# Refining an antibody against a SPOR domain-containing protein

An arginine projects from a strand of the target, a SPOR domain-containing protein from Leptolyngbyaceae, toward the light chain of an antibody Fv. Its side chain offers both a positive tip and a hydrocarbon stem. All structures and outcomes here are computed predictions, untested by experiment.

Target sequence: MVSQASTMSQPDSPSVPFPVLNGKSVKNCHIILPNDPKPTSAVWYGNRFYGFVRAYADLGAAHRAAERLMARGNAVILTQVRRGLVLWVFEPDAQLARTSRR

Starting antibody: VH: EVQLVQSGAEVKKPGESLRISCKGSGYSFTDYWISWVRQMPGKGLEWMGRIYPDDSTTNYSPSFQGHVTLSADKSISTAYLQWSSLKASDTAIYYCARELGNPRHVLDSWGQGTLVTVSS VL: DIQMTQSPSSLSASVGDRVTITCRASQSILLFLNWYQQKPGKAPKLLIYAEDDLHSGVPSRFSGRLSGTDFTLTISSLQPEDFATYYCQQSRKSPVTFGQGTKVEIK

A model of the two together, with the target as the first chain:
Amino acid sequence: MVSQASTMSQPDSPSVPFPVLNGKSVKNCHIILPNDPKPTSAVWYGNRFYGFVRAYADLGAAHRAAERLMARGNAVILTQVRRGLVLWVFEPDAQLARTSRR
Amino acid sequence: EVQLVQSGAEVKKPGESLRISCKGSGYSFTDYWISWVRQMPGKGLEWMGRIYPDDSTTNYSPSFQGHVTLSADKSISTAYLQWSSLKASDTAIYYCARELGNPRHVLDSWGQGTLVTVSS
Amino acid sequence: DIQMTQSPSSLSASVGDRVTITCRASQSILLFLNWYQQKPGKAPKLLIYAEDDLHSGVPSRFSGRLSGTDFTLTISSLQPEDFATYYCQQSRKSPVTFGQGTKVEIK
């Protein structure tokens, strides 16, 4: 049990590479963020919601953007798509959007 | 071509009500947010809030909550900004802008602005 | 609320100069920073969105970038038509907030 206060305050470990996943390794969904009442595209991976940031055709640009976000303490993943990579960021305050359409 | 056309300039007195309009054309009006932005004379841009015309979902800046009302009539592709009681400090140019949805929320097309002058 | 701080508040430069405007957010905004140009008496106009994407029809002399905690707008070779006020705007969180603006004057 991690009831010790010191383990709750440890920073993210930015030295580990962010995952680069195929699209079948994640579950597409929509989430609600605290200050935006309309749904955001997201993926469910590793018991976390990752919100859409941007798609990149240039693989190097995607990796550099992910590194910049990680350096600021964000958890990120990249997913493979036909024309490049998609960058997603962990959204700890996300809630799954309700399925109510049309 | 995407266009947002706003209603004409207004000269009002404190305490009067006012509704100004923003009519969108050249795109699917209900698929995008409409944001309203205030610019006081000689000052910068201030976001007032936004409305999603399809379902009238609104999001207000705390600075304007309770002071203005946003509405839309999607049957005529028109958004509205309304005051129930104008103040002299409401003198400004008011812009509407089309706002892309998640995740960008960028204001990619702007109306020409409506000058509202409120004086005794 | 996320505060956006632009610098400088004004500058003067000659045609052909490289001009850089800086915008800093008080909290992380990821890559959700947009740049607008406003000429006197006109509505603002989108230049760059999502950090570094040029809006359709914007000249390639305009570029944006995140470096460290600072977002920058660069005009690589200033033209006479670039006289304007430039605003950054974060779109990460409501309320949407703008920087205070940077007035660029052409000598």

Antibody residues are labelled VH or VL, and unlabelled residues belong to the target. Numbering runs sequentially along each chain, without an antibody numbering scheme.

At the start, VL meets that arginine, Arg54, along with Val53 and a nearby helix, while VH covers the loop around Lys38. Each mutant is built on the running best.

## 1. VH Asn102

With glutamate in place of VH Asn102, the predicted affinity improves. In CDR-H3, the asparagine hydrogen-bonds to Thr40 and the backbone of Lys38 and Pro39, whereas glutamate bonds to Ser41 and lies against Phe52. Salt bridges also form from VH Arg50 to Asp36 and from VH Arg104 to Glu91, suggesting that the longer side chain helps reseat its neighbours. The change is kept.

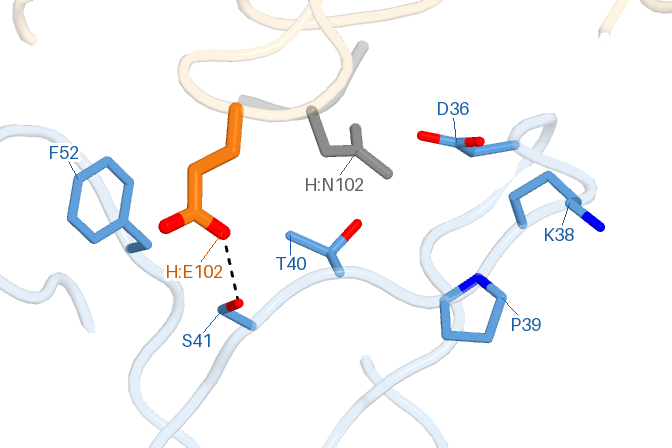
Glutamate (orange) in place of VH Asn102 (gray), with target residues including Lys38, Thr40, Ser41 and Phe52 in blue. Each close-up shows one of several predicted models, with close polar atoms joined by dashes; the text goes by what most predictions agree on, which may be fewer bonds.

## 2. VL Ala50 and VL Arg92

The changes are glutamine in place of VL Ala50 and tyrosine in place of VL Arg92, and the modelled hold is looser. Glutamine retains alanine's contacts with Arg54 and adds a hydrogen bond to the Val53 backbone. Tyrosine reduces the salt bridge with Glu91 to a hydrogen bond. Losing that charge pair may outweigh the gain, though the changes are not separated. Both are dropped.

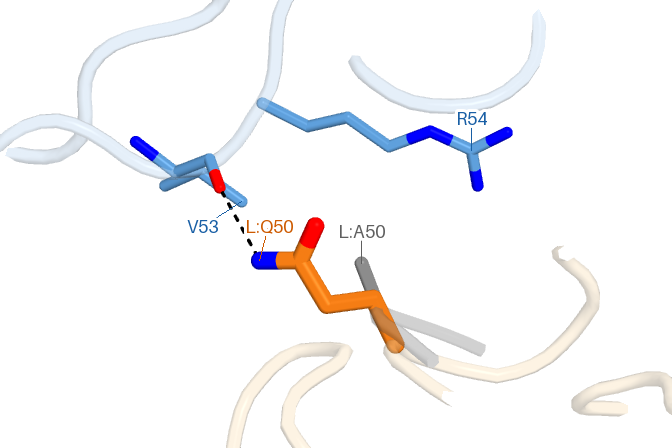
Glutamine in place of VL Ala50, beside Val53 and Arg54.

## 3. VH Thr57 and VL Arg92

Were the binder to take on aspartate in place of VH Thr57 and histidine in place of VL Arg92, the expected result would be a large loss of binding. The threonine rests on Pro37 and Lys38, and the arginine pairs with Glu91. The mutant cannot be placed reliably, but a short, mostly neutral histidine is plausibly a poor partner for Glu91. Neither change is kept.

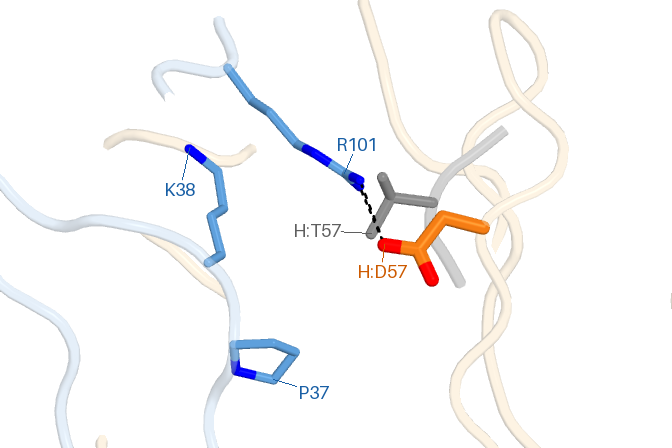
Aspartate in place of VH Thr57, with Pro37, Lys38 and Arg101.

## 4. VL Asp52 and VL Asp53

Carrying serine in place of VL Asp52 and glutamine in place of VL Asp53, the modelled complex appears far less stable than the running best. These CDR-L2 aspartates form salt bridges with Arg54, and no dependable structure emerges for the mutant. Neutralizing both at once may leave too little attraction for the arginine. The running best stands.

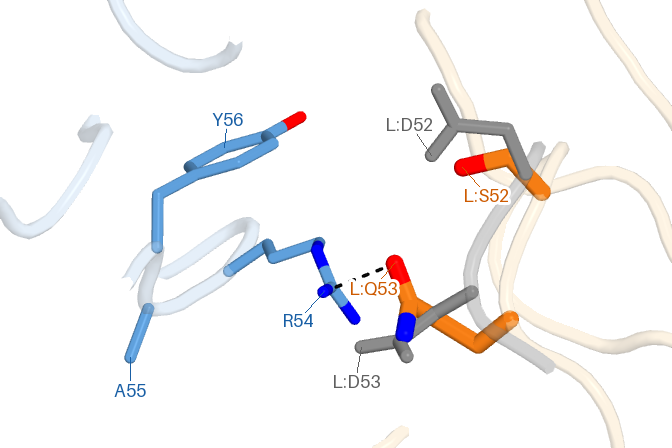
Serine and glutamine in place of VL Asp52 and VL Asp53, near Arg54, Ala55 and Tyr56.

## 5. VH Leu100

Judged against the running best, the mutant with glycine in place of VH Leu100 has a firmer predicted hold. Neither residue touches the target steadily, so the effect is probably indirect, with glycine letting CDR-H3 settle differently. VH Glu102 trades its bond with Ser41 for contacts with Arg54 and the Ala55 backbone, and VL Leu31 meets Val53. The salt bridges from VH Arg50 to Asp36 and from VL Asp52 to Arg54 lapse. Glycine is carried forward.

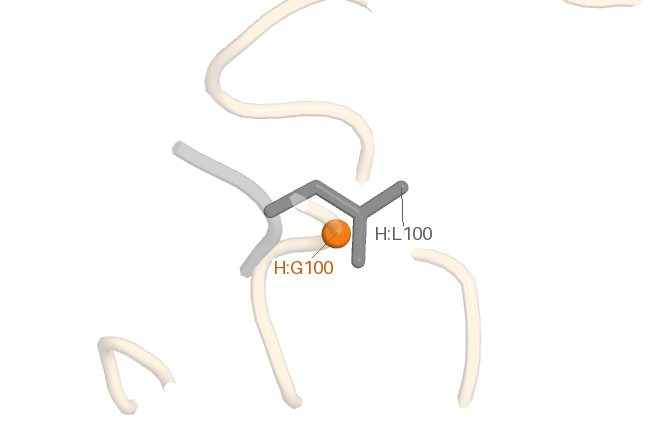
Glycine in place of VH Leu100, with the old binder laid onto the new pose and no target residue near enough to draw.

## 6. VL Tyr49

For the mutant with threonine in place of VL Tyr49, the computed affinity declines. This framework tyrosine only grazes Arg54, and threonine makes no lasting contact. VH Glu102 leaves Arg54 and Ala55, although VH Arg50 and VH His105 engage Asp36. The ring may help shape the surface around Arg54, and it stays.

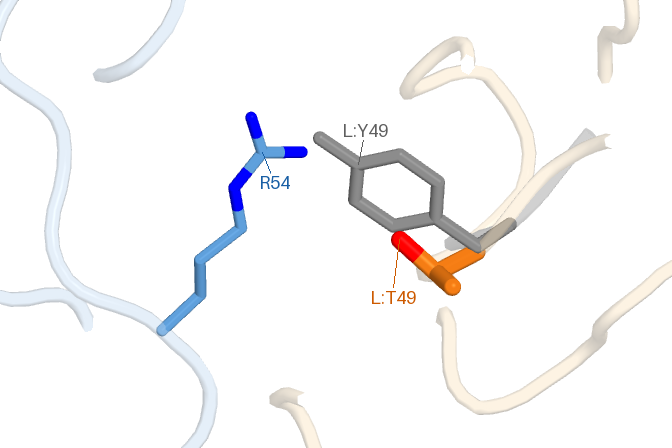
Threonine in place of VL Tyr49, near Arg54.

## 7. VH Arg104 and VL Phe32

Here the changes are asparagine in place of VH Arg104 and valine in place of VL Phe32, and the predicted hold is much looser. The arginine brushes Leu33, Phe52 and Glu91, while the phenylalanine covers Val53. Smaller side chains might leave gaps, but there is no trustworthy structure to confirm this. Both changes are discarded.

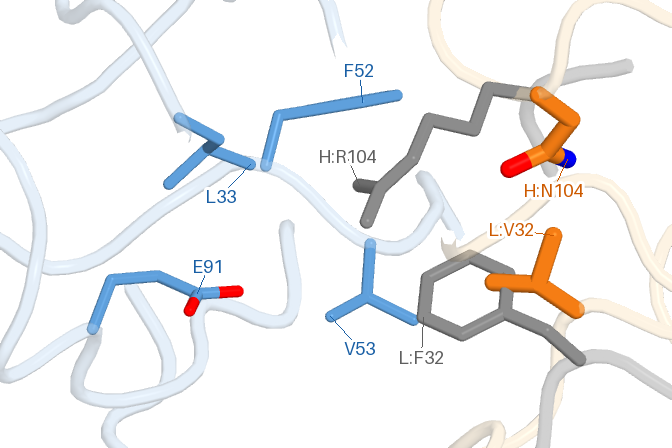
Asparagine in place of VH Arg104 and valine in place of VL Phe32, with Leu33, Phe52, Val53 and Glu91.

## 8. VL Tyr49

Were the binder to carry leucine in place of VL Tyr49, a large loss of binding would be expected. Leucine gives up the light touch on Arg54, and the antibody shifts. VL Asp52 regains its salt bridge with Arg54, but VH Asp55 and VH Thr57 lose their contacts with Lys38. Hydrophobic character alone seems unable to replace the tyrosine, which is retained.

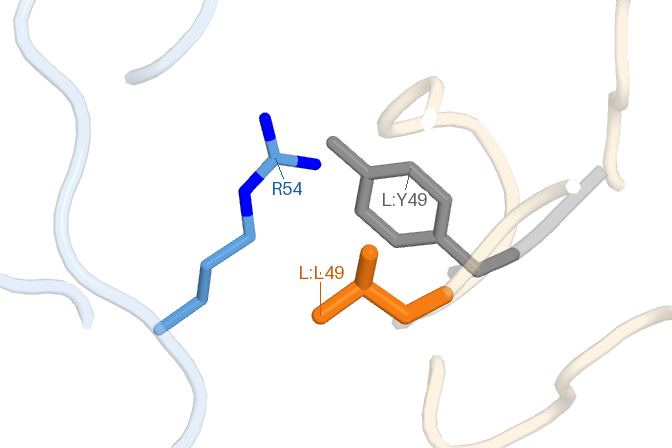
Leucine in place of VL Tyr49, near Arg54.

## 9. VL Tyr49

With tryptophan in place of VL Tyr49, the computed complex appears less stable than the running best. Tryptophan also lacks steady contact, and the antibody moves, with Lys38 passing from VH Tyr52 and VH Asp55 to VH Glu99 and VH Gly100. Since smaller, aliphatic and larger aromatic replacements all fall short, tyrosine's particular shape probably matters, though its faint contact does not explain why. The change is dropped.

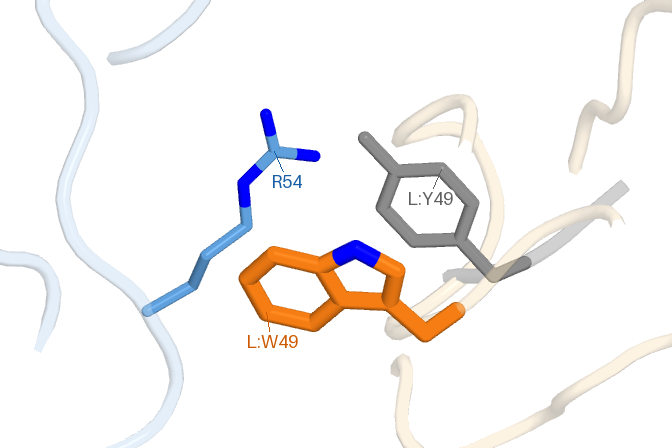
Tryptophan in place of VL Tyr49, near Arg54.

## 10. VH Thr57 and VL Lys93

Against the running best, valine in place of VH Thr57 and arginine in place of VL Lys93 give a far firmer predicted hold. Valine sits on Pro37 and Lys38 as threonine does, with a methyl replacing the hydroxyl, which may suit the nonpolar proline ring. In CDR-L3, lysine has no steady partner, whereas arginine lies against Pro34 and forms a salt bridge with Glu91. The changes share the credit and both go forward.

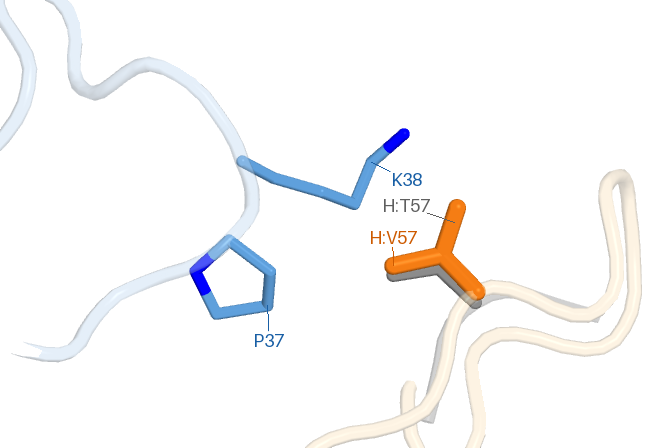
Valine in place of VH Thr57, beside Pro37 and Lys38.

## 11. VH Thr58 and VL Phe32

For the mutant with phenylalanine in place of VH Thr58 and arginine in place of VL Phe32, the predicted affinity declines sharply. The threonine only skims Pro37, while VL Phe32 presses on Val53. The new contacts are uncertain, but a charge would probably fit poorly against that nonpolar valine. Neither change is adopted.

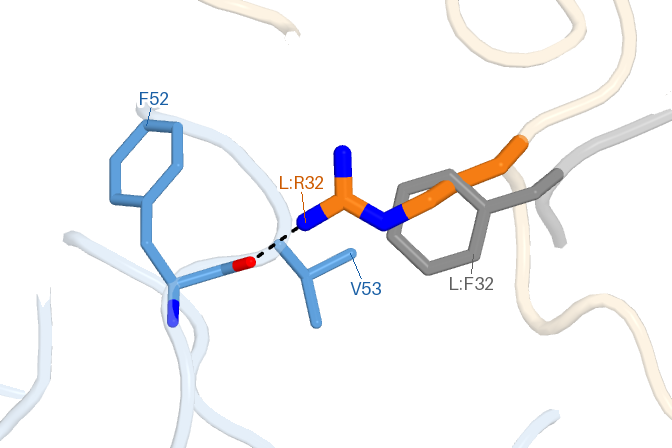
Arginine in place of VL Phe32, with Phe52 and Val53.

## 12. VL Arg93

The change is asparagine in place of VL Arg93, and the modelled hold loosens. The short, neutral amide loses both Pro34 and the salt bridge with Glu91, and a restored bridge from VH Arg50 to Asp36 does not make up for them. This single change supports a role for arginine's reach and charge, so arginine remains.

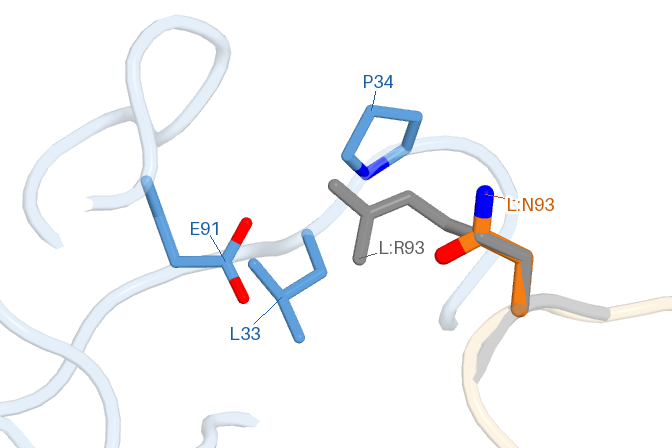
Asparagine in place of VL Arg93, with Leu33, Pro34 and Glu91.

## 13. VH Arg104 and VL Arg92

Were the binder to take on lysine in place of VH Arg104 and leucine in place of VL Arg92, the predicted result would be a steep loss of binding. VH Arg104 lightly touches Leu33, Thr40, Phe52 and Glu91, and VL Arg92 pairs with Glu91. No reliable arrangement is found. Lysine preserves the charge and leucine does not, which casts suspicion on the VL change without isolating it. Both arginines stay.

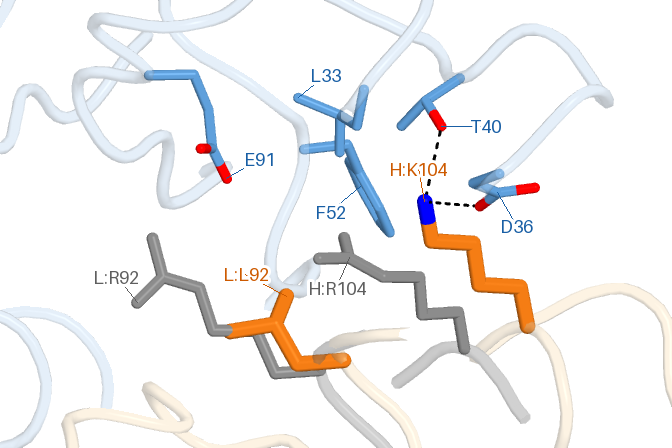
Lysine in place of VH Arg104 and leucine in place of VL Arg92, with Leu33, Asp36, Thr40, Phe52 and Glu91.

## 14. VH Thr58 and VL Phe32

Carrying tyrosine in place of VH Thr58 and lysine in place of VL Phe32, the modelled complex appears much less stable than the running best. As in mutant 11, bulk is added near Pro37, a charge replaces the ring on Val53, and the placement becomes uncertain. Either change could be responsible, and both are set aside.

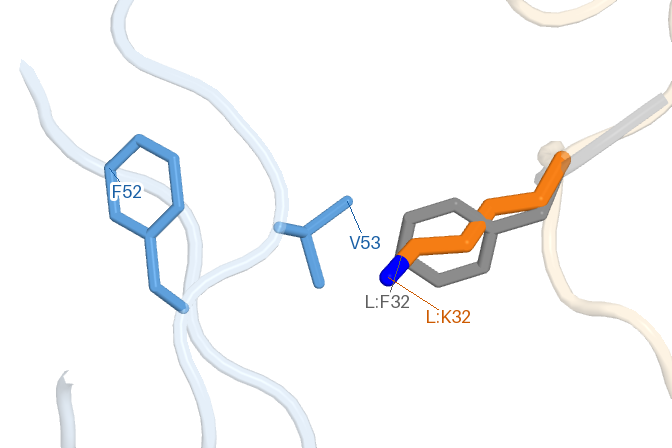
Lysine in place of VL Phe32, with Phe52 and Val53.

## 15. VH Asn59 and VL Leu31

Judged against the running best, histidine in place of VH Asn59 and tyrosine in place of VL Leu31 leave the predicted hold far looser. The asparagine hydrogen-bonds to the Asn35 backbone and rests on Pro37, while the leucine contacts Val53. Larger rings may crowd these spots, although the mutant's structure is too uncertain to tell. The running best is unchanged.

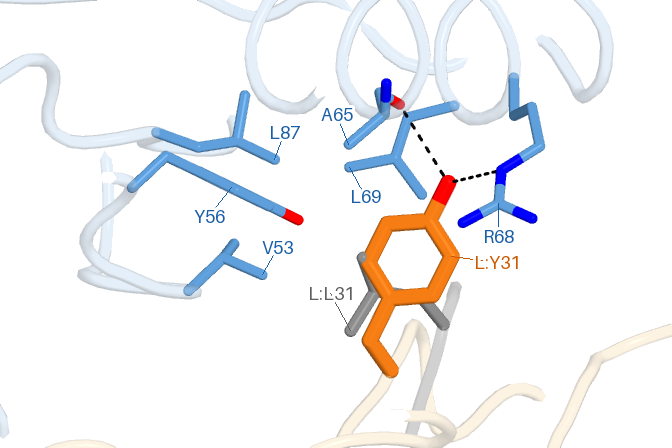
Tyrosine in place of VL Leu31, with target residues including Val53, Tyr56, Arg68 and Leu69.

## 16. VH Asp54 and VL Asp53

With valine in place of VH Asp54 and isoleucine in place of VL Asp53, the computed affinity improves. The VH position has no steady contact before or after. Isoleucine replaces a salt bridge to Arg54 with packing, plausibly against its hydrocarbon stem. The antibody also shifts: VH Tyr52, VH Asp55 and VH Val57 leave Lys38, VH Trp33 gains Pro37, and VH Asp31 pairs with Arg102. The benefit may come from this rearrangement and cannot be assigned to either change alone. Both are kept.

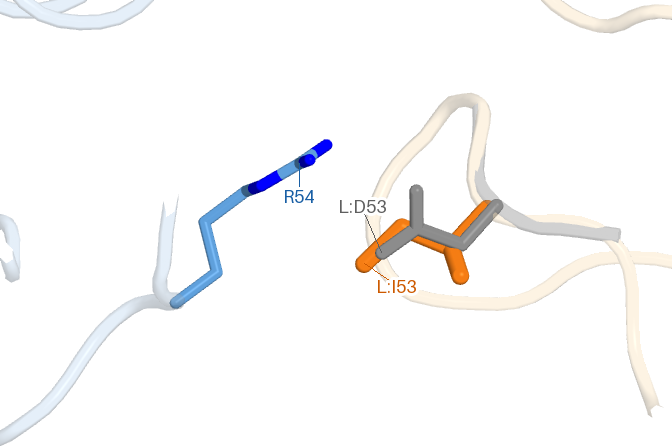
Isoleucine in place of VL Asp53 beside Arg54, with the old binder laid onto the new pose.

## What this target wants

Mutant 16 is the best design overall, with a confidently modelled interface and far better predicted binding than the start. It carries VH Val54, VH Val57, VH Gly100, VH Glu102, VL Ile53 and VL Arg93.

Final antibody: VH: EVQLVQSGAEVKKPGESLRISCKGSGYSFTDYWISWVRQMPGKGLEWMGRIYPVDSVTNYSPSFQGHVTLSADKSISTAYLQWSSLKASDTAIYYCAREGGEPRHVLDSWGQGTLVTVSS VL: DIQMTQSPSSLSASVGDRVTITCRASQSILLFLNWYQQKPGKAPKLLIYAEDILHSGVPSRFSGRLSGTDFTLTISSLQPEDFATYYCQQSRRSPVTFGQGTKVEIK

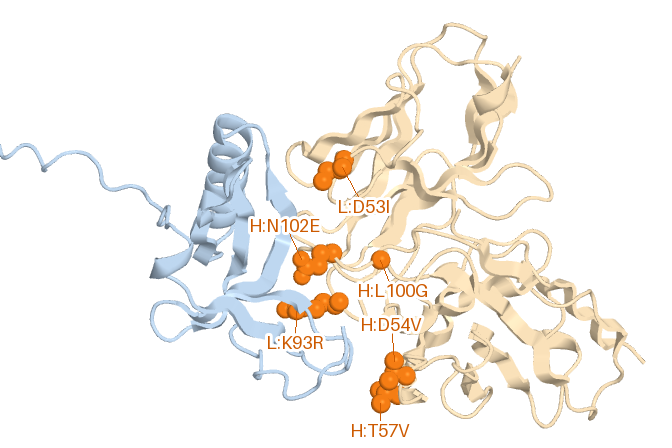
The final complex, with the target pale blue, the binder pale orange and the side chains that differ from the start as orange spheres.

Along the target's strand, the predictions favor nonpolar cover for Val53 from VL Leu31 and VL Phe32. Arg54 takes a mixed setting, with charge from VL Asp52 and packing from VL Ala50 and VL Ile53. Nearby, VL Leu30 covers Leu69 and Val89, and VL Glu51 pairs with Arg68.

Elsewhere they favor complementary charges. VL Arg92, VL Arg93 and VH Arg104 surround Glu91, and VH Arg50 meets Asp36. The acidic VH Glu99, VH Asp55 and VH Asp31 meet Lys38, Arg101 and Arg102, respectively. VH Trp33 and VH Val57 supply nonpolar surface for Pro37, while CDR-H3 does better with a flexible VH Gly100 and with VH Glu102 reaching Ser41 and Phe52.

The predictions disfavor replacing VL Tyr49, despite its marginal contact, or putting a short neutral residue at VL position 93. They also argue against removing VL Phe32 or VL Arg92, or neutralizing VL Asp52 and VL Asp53 together, although that evidence comes only from paired changes.